Engineer: The target is the viral A-type inclusion protein from the Bacteroidota/Chlorobiota group, possibly a single domain of it: MKYSFLALSILLLACEVKHENHKDHTGSEQNSPNKALYEEVMKVHDEVMPLHHQLAKYRDSLVLELKNPALQKDTARLNKLTLVHKDLDYAYKAMDMWMRNFDADFEKKPDAEQKEYLEKEKQTINKVSEKMKASLEAAKNRKK

The starting binder is a 63-residue minibinder: ESERITTLYSLYFQVAQKYPGEGKLLRKLFRKIKKVEKAYKKDPEGVIKEEEELEEEQKKLLQ

Here is the predicted structure of the unmutated complex.
Amino acid sequence: MKYSFLALSILLLACEVKHENHKDHTGSEQNSPNKALYEEVMKVHDEVMPLHHQLAKYRDSLVLELKNPALQKDTARLNKLTLVHKDLDYAYKAMDMWMRNFDADFEKKPDAEQKEYLEKEKQTINKVSEKMKASLEAAKNRKK
Amino acid sequence: ESERITTLYSLYFQVAQKYPGEGKLLRKLFRKIKKVEKAYKKDPEGVIKEEEELEEEQKKLLQ
Repeated sequence: MKYSFLALSILLLACEVKHENHKDHTGSEQNSPNKALYEEVMKVHDEVMPLHHQLAKYRDSLVLELKNPALQKDTARLNKLTLVHKDLDYAYKAMDMWMRNFDADFEKKPDAEQKEYLEKEKQTINKVSEKMKASLEAAKNRKK
Repeated sequence: ESERITTLYSLYFQVAQKYPGEGKLLRKLFRKIKKVEKAYKKDPEGVIKEEEELEEEQKKLLQ
């Protein structure tokens, strides 16, 4: 039962997506420089997406830790864990927001505007990536 | 409805956790979500089947 799902998913539509991009753009040469920049942006996104689910798991664990009545007696630890939780939540929402705001129709822009858009999004996703990594590291080290 | 779109993103993030080295898969799913999201803004009732199919595709990957 579990083994058949991967084969079915692989057979559907991978070539169709590639051909749709080529068919819609008679000037594929005009998109070559921006294709590399697009790949740079998506490489960052793909690299950090595994951390997104981990951020949620640590955030949820910290919600439980912050409910402990004994913690309310330790102001320094309470403040530290509250900041770690806040940073995890911020980083989680920042990636969600980046993905929701990403303009999938950027390819319809002239080449110069595509480049400008992708360079802006590269800067934004790099900042999101840094926040995700830093908040996750703080969460993992919160007992130190 | 934004809750159905939120579900598609939530499943996507779980797929990304399970398949961290599968960049092509993750990009394909991201593009499909953006396509459904755009269609939802135009006609929320007209995309229910597309939403369900993409949800099912992601759930199969998580099994």

Analyst: All structures and binding outcomes here are computed predictions rather than measurements.

Engineer: What happens with K28Y and F30I in the binder's second helix? K28 has no steady target contact, while F30 rests against the target's M42, W98, M99 and F102.

Analyst: The candidate is predicted to bind far worse, and the starting design remains the current lead. No reliable pose emerges, so the new contacts are unknown. Losing the aromatic ring against that hydrophobic patch is a plausible cause, but the mutations are not tested separately.

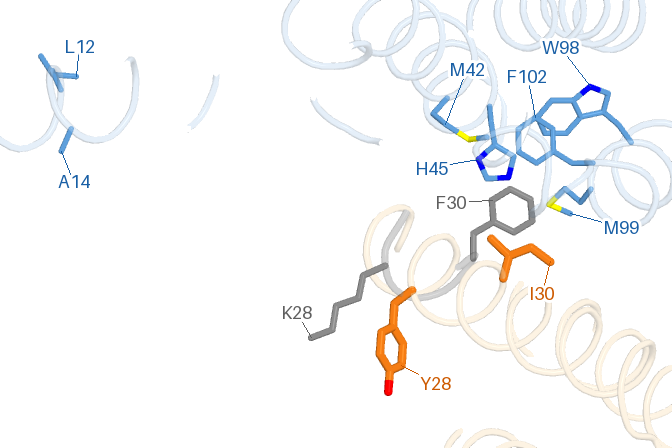
F30I and K28Y with target residues including M42, W98, M99 and F102; old side chains are gray, new ones orange and target residues blue. In every panel, a dashed line is a polar contact in that particular model; the text counts only contacts that most of the models share.

Engineer: And K34M, in the same helix? The lysine hydrogen-bonds to the backbone of target M99, R100 and F102, and touches A104.

Analyst: The modelled interaction gets weaker. Methionine only leans on F102. Binder Y12 and F30 gain contacts with target H45, but these apparently cannot replace an amino group donating hydrogen bonds to backbone carbonyls.

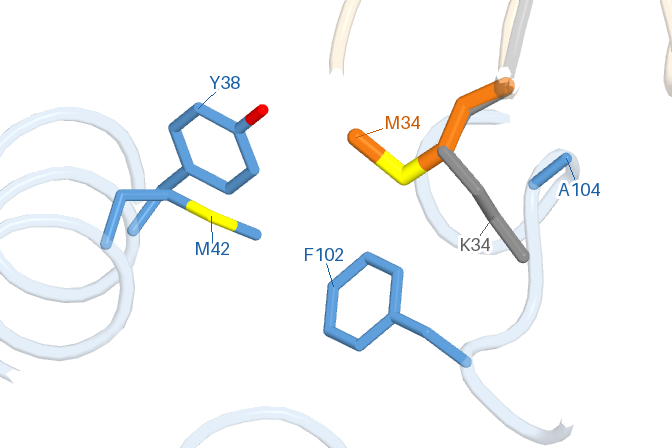
K34M with target M42, F102 and A104, the old binder overlaid on the new pose.

Engineer: How about A16M with Q63F? In the first helix, A16 touches target M49; Q63, at the binder's end, has no lasting contact.

Analyst: That pair is predicted to bind more weakly. F63 stays uninvolved, while M16 reaches target M49, H52 and M99. The binder shifts, gaining hydrogen bonds from Q17, but its Y9, Y12 and F13 each lose packing. The larger residue may displace the helix, though its effect is not isolated.

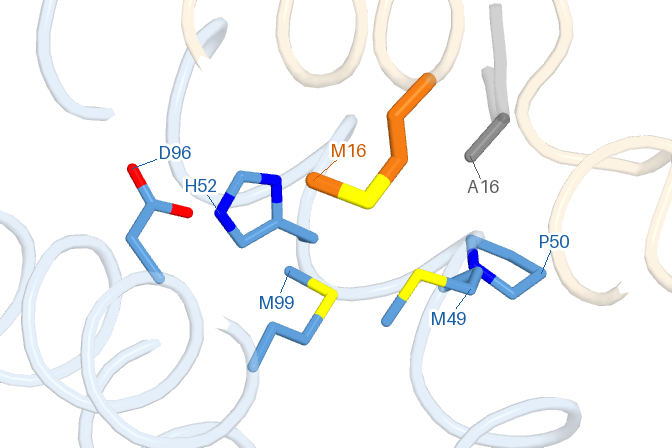
A16M with target M49, H52 and M99.

Engineer: R27K keeps a positive charge in the second helix. The arginine forms salt bridges with target E39 and D46 and lies against M42. How does lysine compare?

Analyst: It is predicted to bind worse. Lysine retains E39 and M42 but loses the bridge to D46. Arginine's broad guanidinium group probably spans the acids in a way that a single amino group cannot.

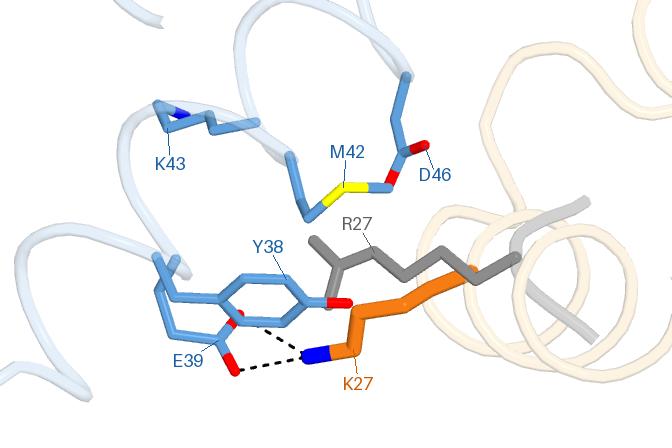
R27K with target E39, M42 and D46.

Engineer: What does Y9M do? This first-helix tyrosine packs against target M99 and R100.

Analyst: It weakens the modelled interaction. Methionine only grazes R100, the pose moves, and binder K34 loses target A104. A flat ring likely covers the M99 and R100 side chains better than a flexible chain does.

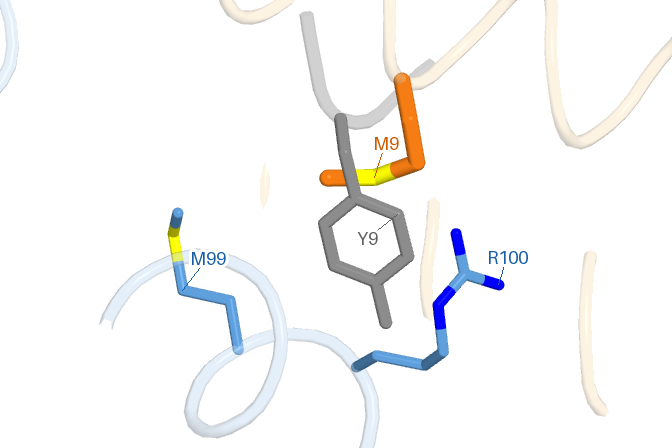
Y9M with target M99 and R100.

Engineer: Take T6S with Y19S. T6, in the first helix, only brushes target R100, and Y19, in the following loop, has no steady partner.

Analyst: Predicted binding is about the same, so neither is adopted. The pose shifts, but S6 still brushes R100 and S19 finds no partner. Neither original side chain seems to contribute much.

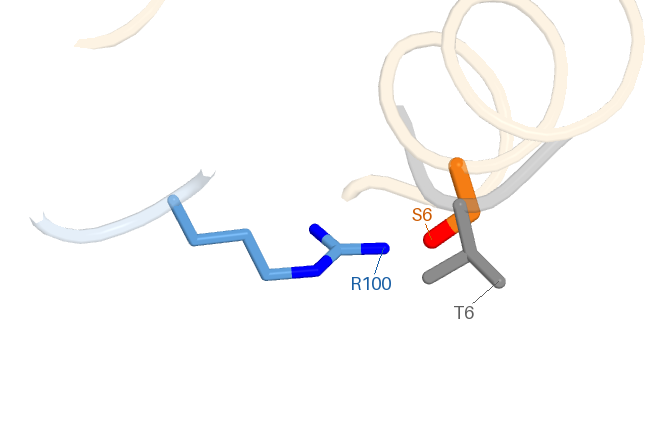
T6S with target R100.

Engineer: What about Q17E, toward the end of the first helix? The glutamine rests on target H53.

Analyst: This candidate is predicted to bind much more tightly and becomes the current lead. Glutamate keeps H53, adds packing against Q54 and forms a salt bridge with target K57. Since the two side chains are nearly the same shape, the new charge pairing is the likely explanation.

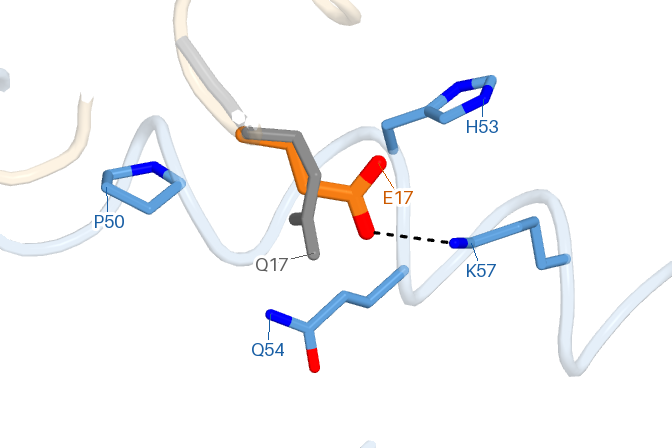
Q17E with target H53, Q54 and K57, the old binder superimposed on the new pose.

Engineer: On that lead, what follows from Y9N with E17S? Y9 covers target M99 and R100, and E17 meets H53, Q54 and K57.

Analyst: The modelled interaction gets much weaker. N9 scarcely reaches M99, S17 keeps only H53, and a salt bridge between binder E1 and target R100 disappears. Losing the ring and losing the acid may both matter, but this candidate cannot apportion the cost.

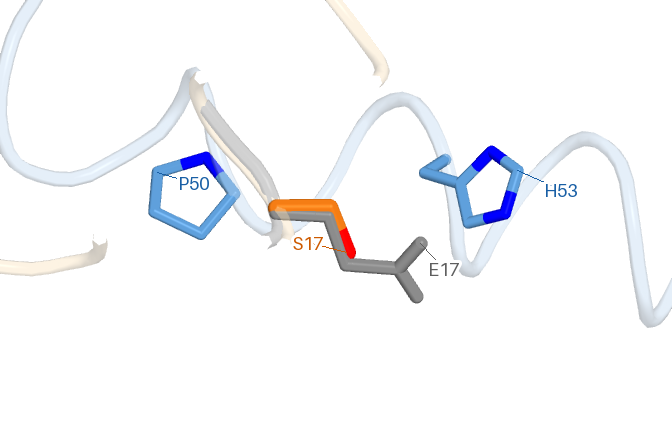
E17S with target P50 and H53, the old binder laid over the new pose.

Engineer: And F30L alone? In the current lead, the phenylalanine sits against target W98, M99 and F102.

Analyst: Predicted binding is far worse. Leucine holds only M99, the binder shifts, and its Y9 loses contact with M99. Being hydrophobic seems insufficient here: reaching the target's aromatic residues probably takes a large ring.

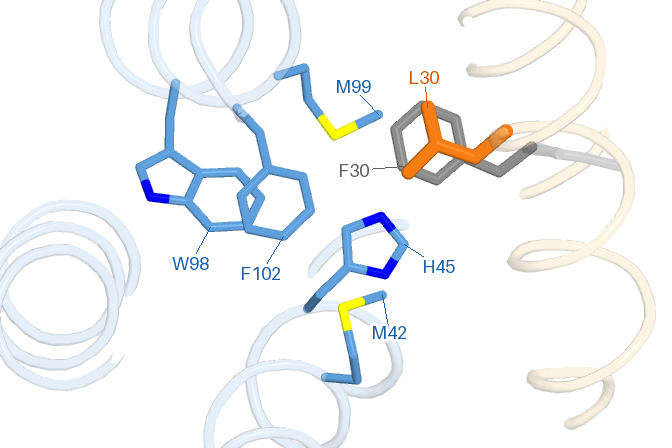
F30L with target W98, M99 and F102.

Engineer: Its neighbor R31 forms a salt bridge with target E107. What does R31A do?

Analyst: The modelled interaction is essentially unchanged, and the lead keeps arginine. Alanine has no steady contact, and the pose moves. The lost bridge may be worth little because water competes well for exposed charges.

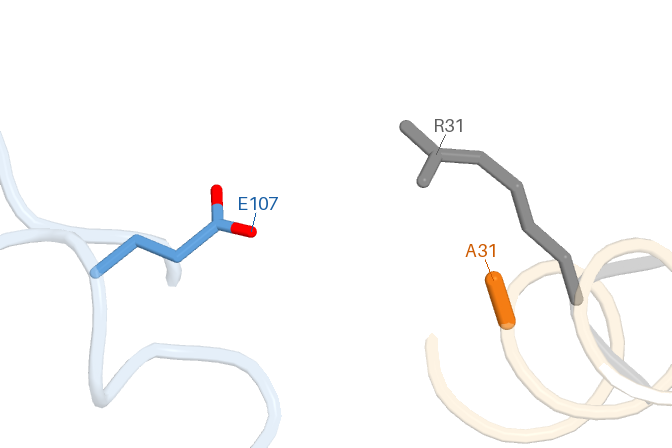
R31A with target E107.

Engineer: Consider Y9F with E17K. The tyrosine lies on target M99 and R100, while the glutamate touches H53 and Q54 and pairs with K57.

Analyst: Together they are predicted to bind far more weakly. F9 preserves the tyrosine's packing, whereas K17 retains only H53. The charge reversal is the likelier cause, removing the bridge and perhaps repelling K57, although a cost from the missing hydroxyl cannot be excluded.

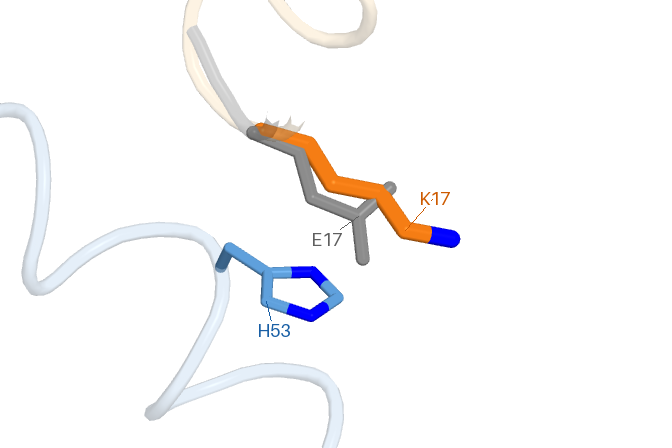
E17K with target H53, the old binder overlaid on the new pose.

Engineer: What about T6D, where the threonine makes only glancing contact with target R100?

Analyst: The modelled interaction gets stronger, and T6D joins Q17E in the current lead. Aspartate forms a salt bridge with R100, and binder F13 gains packing against target D96. The earlier candidate with serine here changed little, which suggests that the negative charge is what helps.

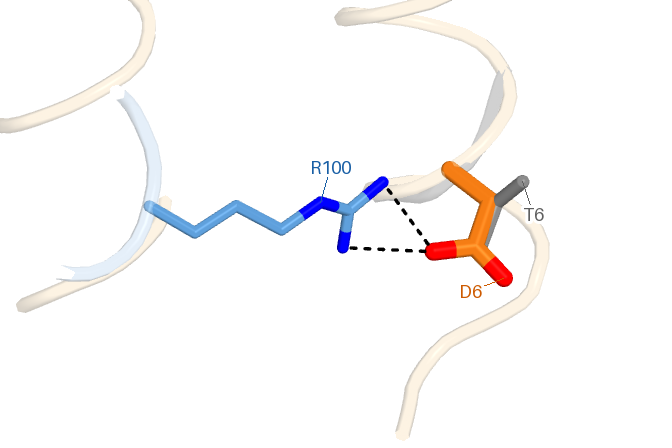
T6D with target R100.

Engineer: I48K lies in the third helix, where the isoleucine has no steady target contact. How does it fare?

Analyst: Predicted binding stays about level, so it is not carried forward. Lysine makes no steady contact either. Binder F13 loses packing against target Y92 and D96, without evident cost.

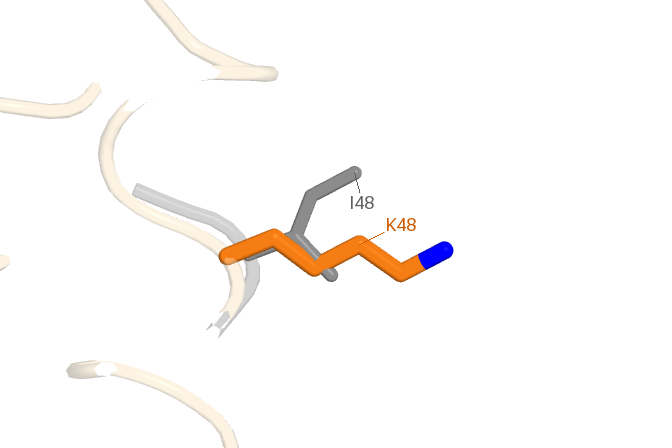
I48K, with no target residue near enough to be drawn.

Engineer: And E17Y, replacing the glutamate that packs against target H53 and Q54 and bridges to K57?

Analyst: The candidate is predicted to bind worse. Tyrosine keeps the packing but has no salt bridge, and binder R27 loses some contact with target D46. Alongside the glutamine, serine and lysine variants, this points to charge as the main asset at position 17.

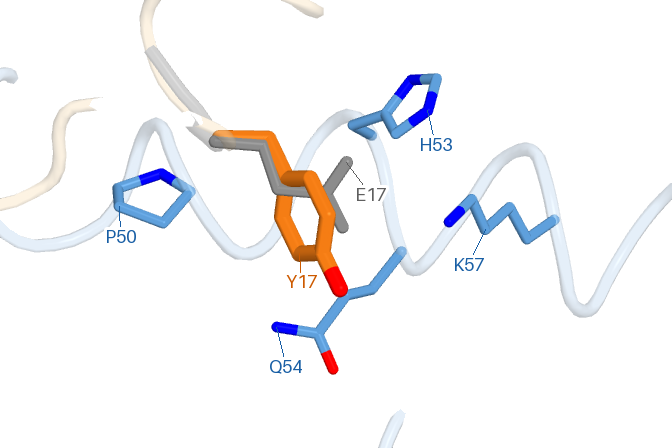
E17Y with target H53, Q54 and K57, the old binder superimposed on the new pose.

Engineer: What about F13Y with E37Q? F13, in the first helix, contacts target M49, H52, Y92, D96 and M99. E37, in the second, just skims R100.

Analyst: This pair is predicted to bind better, and both enter the current lead. Y13 gives up Y92 but keeps the other packing and hydrogen-bonds to D96. Q37 bonds to the R100 backbone, and binder Y12 to target H45. The new hydroxyl and amide are both hydrogen-bond donors, so either or both could explain the gain.

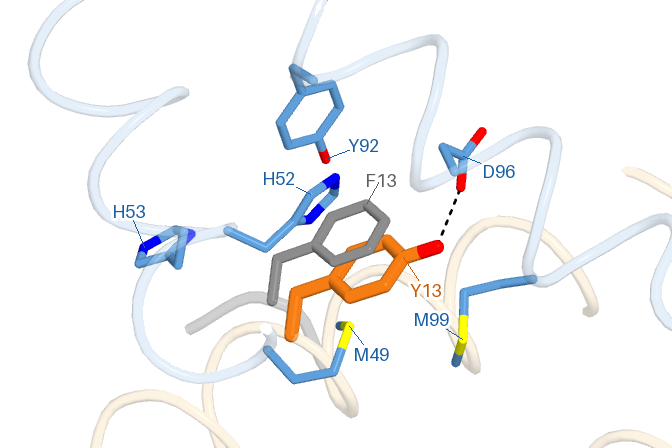
F13Y with target M49, H52, Y92, D96 and M99.

Engineer: How does Y9N behave by itself, with the tyrosine still lying across target M99 and R100?

Analyst: The modelled interaction weakens. Asparagine makes only faint contact with D96 and R100, and binder Y13 loses its packing on D96. As with methionine, the missing ring is the probable cause.

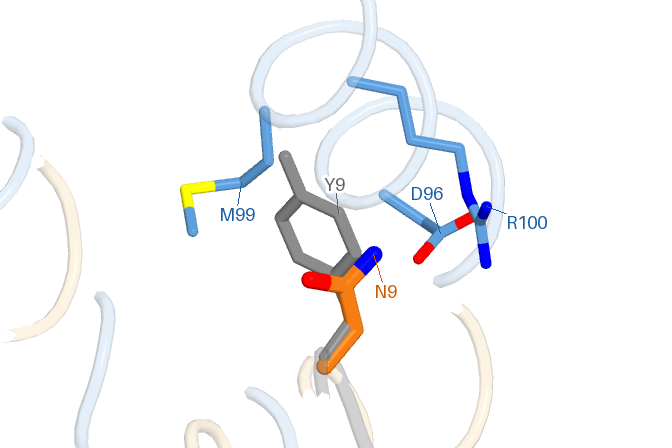
Y9N with target D96, M99 and R100.

Engineer: And F30W? Here the phenylalanine contacts target M42, W98, M99 and F102.

Analyst: It is predicted to bind about as well, so phenylalanine stays. Tryptophan keeps those partners, adds H45 and hydrogen-bonds to the M99 backbone. However, binder R27 and K38 lose packing against target D46 and D105, respectively, which may offset the gains. The site appears to accept either ring.

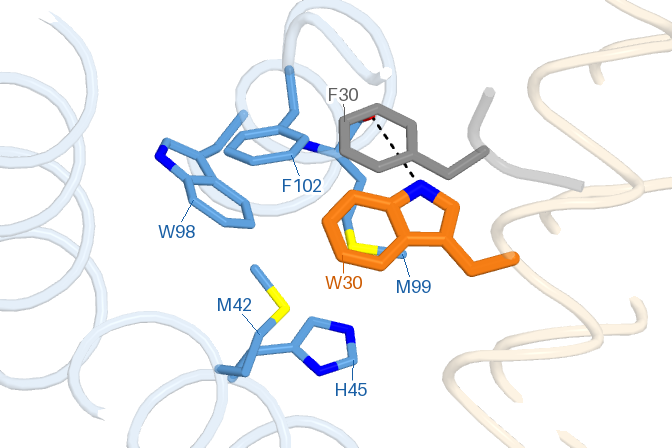
F30W with target M42, H45, W98, M99 and F102.

Engineer: What does Y12L do? This first-helix tyrosine hydrogen-bonds to target H45 and packs against M49 and M99.

Analyst: The candidate is predicted to bind more weakly. Leucine keeps only M49, and the pose shifts, with binder E17 now touching target Q54. Leucine probably lacks the reach for M99, and it has no hydroxyl to offer H45.

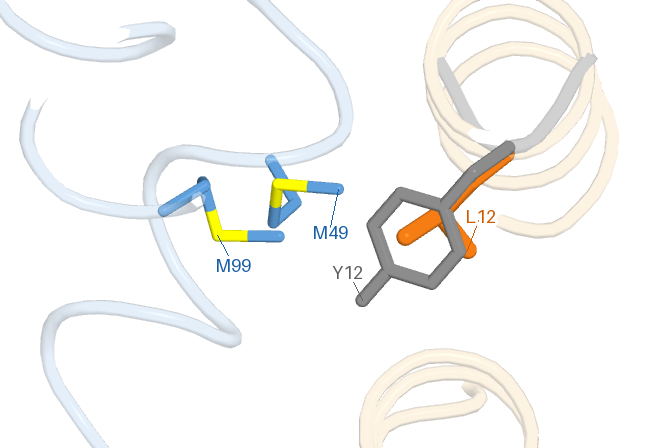
Y12L with target M49 and M99, the old binder laid over the new pose.

Engineer: Which design comes out best overall?

Analyst: The one carrying T6D, F13Y, Q17E and E37Q. It is predicted to bind much more tightly than the starting design, with a confidently modelled interface: ESERIDTLYSLYYQVAEKYPGEGKLLRKLFRKIKKVQKAYKKDPEGVIKEEEELEEEQKKLLQ

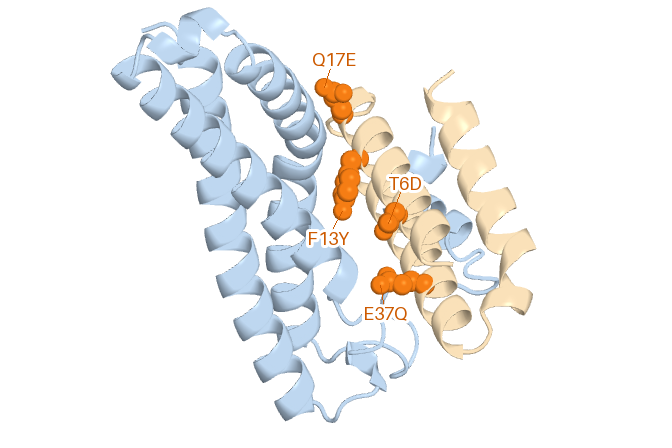
The whole final complex, with the target pale blue, the binder pale orange and side chains that differ from the start as orange spheres.

Engineer: What does this target want from a binder?

Analyst: The predictions favor an aromatic core around the target's M49, W98, M99 and F102: tyrosines at binder positions 9 and 12, a ring at 13, and phenylalanine or tryptophan at 30. Tyrosine at 13 and glutamine at 37 are favored as a pair, donating hydrogen bonds to target D96 and the R100 backbone.

Around that core, they favor matched charges: glutamate at 17 for target K57, aspartate at 6 for R100, and arginine at 27 for E39 and D46. Lysine at 34 suits the backbone carbonyls of target M99, R100 and F102. Binder positions 31 and 48 appear more tolerant.

The changes to avoid, according to the predictions, are replacing the rings at 9, 12 or 30 with nonaromatic side chains, removing or reversing the charge at 17, shortening the arginine at 27 to lysine, and making 34 nonpolar. Extra bulk at 16 is also suspect, though that evidence comes from a paired mutation.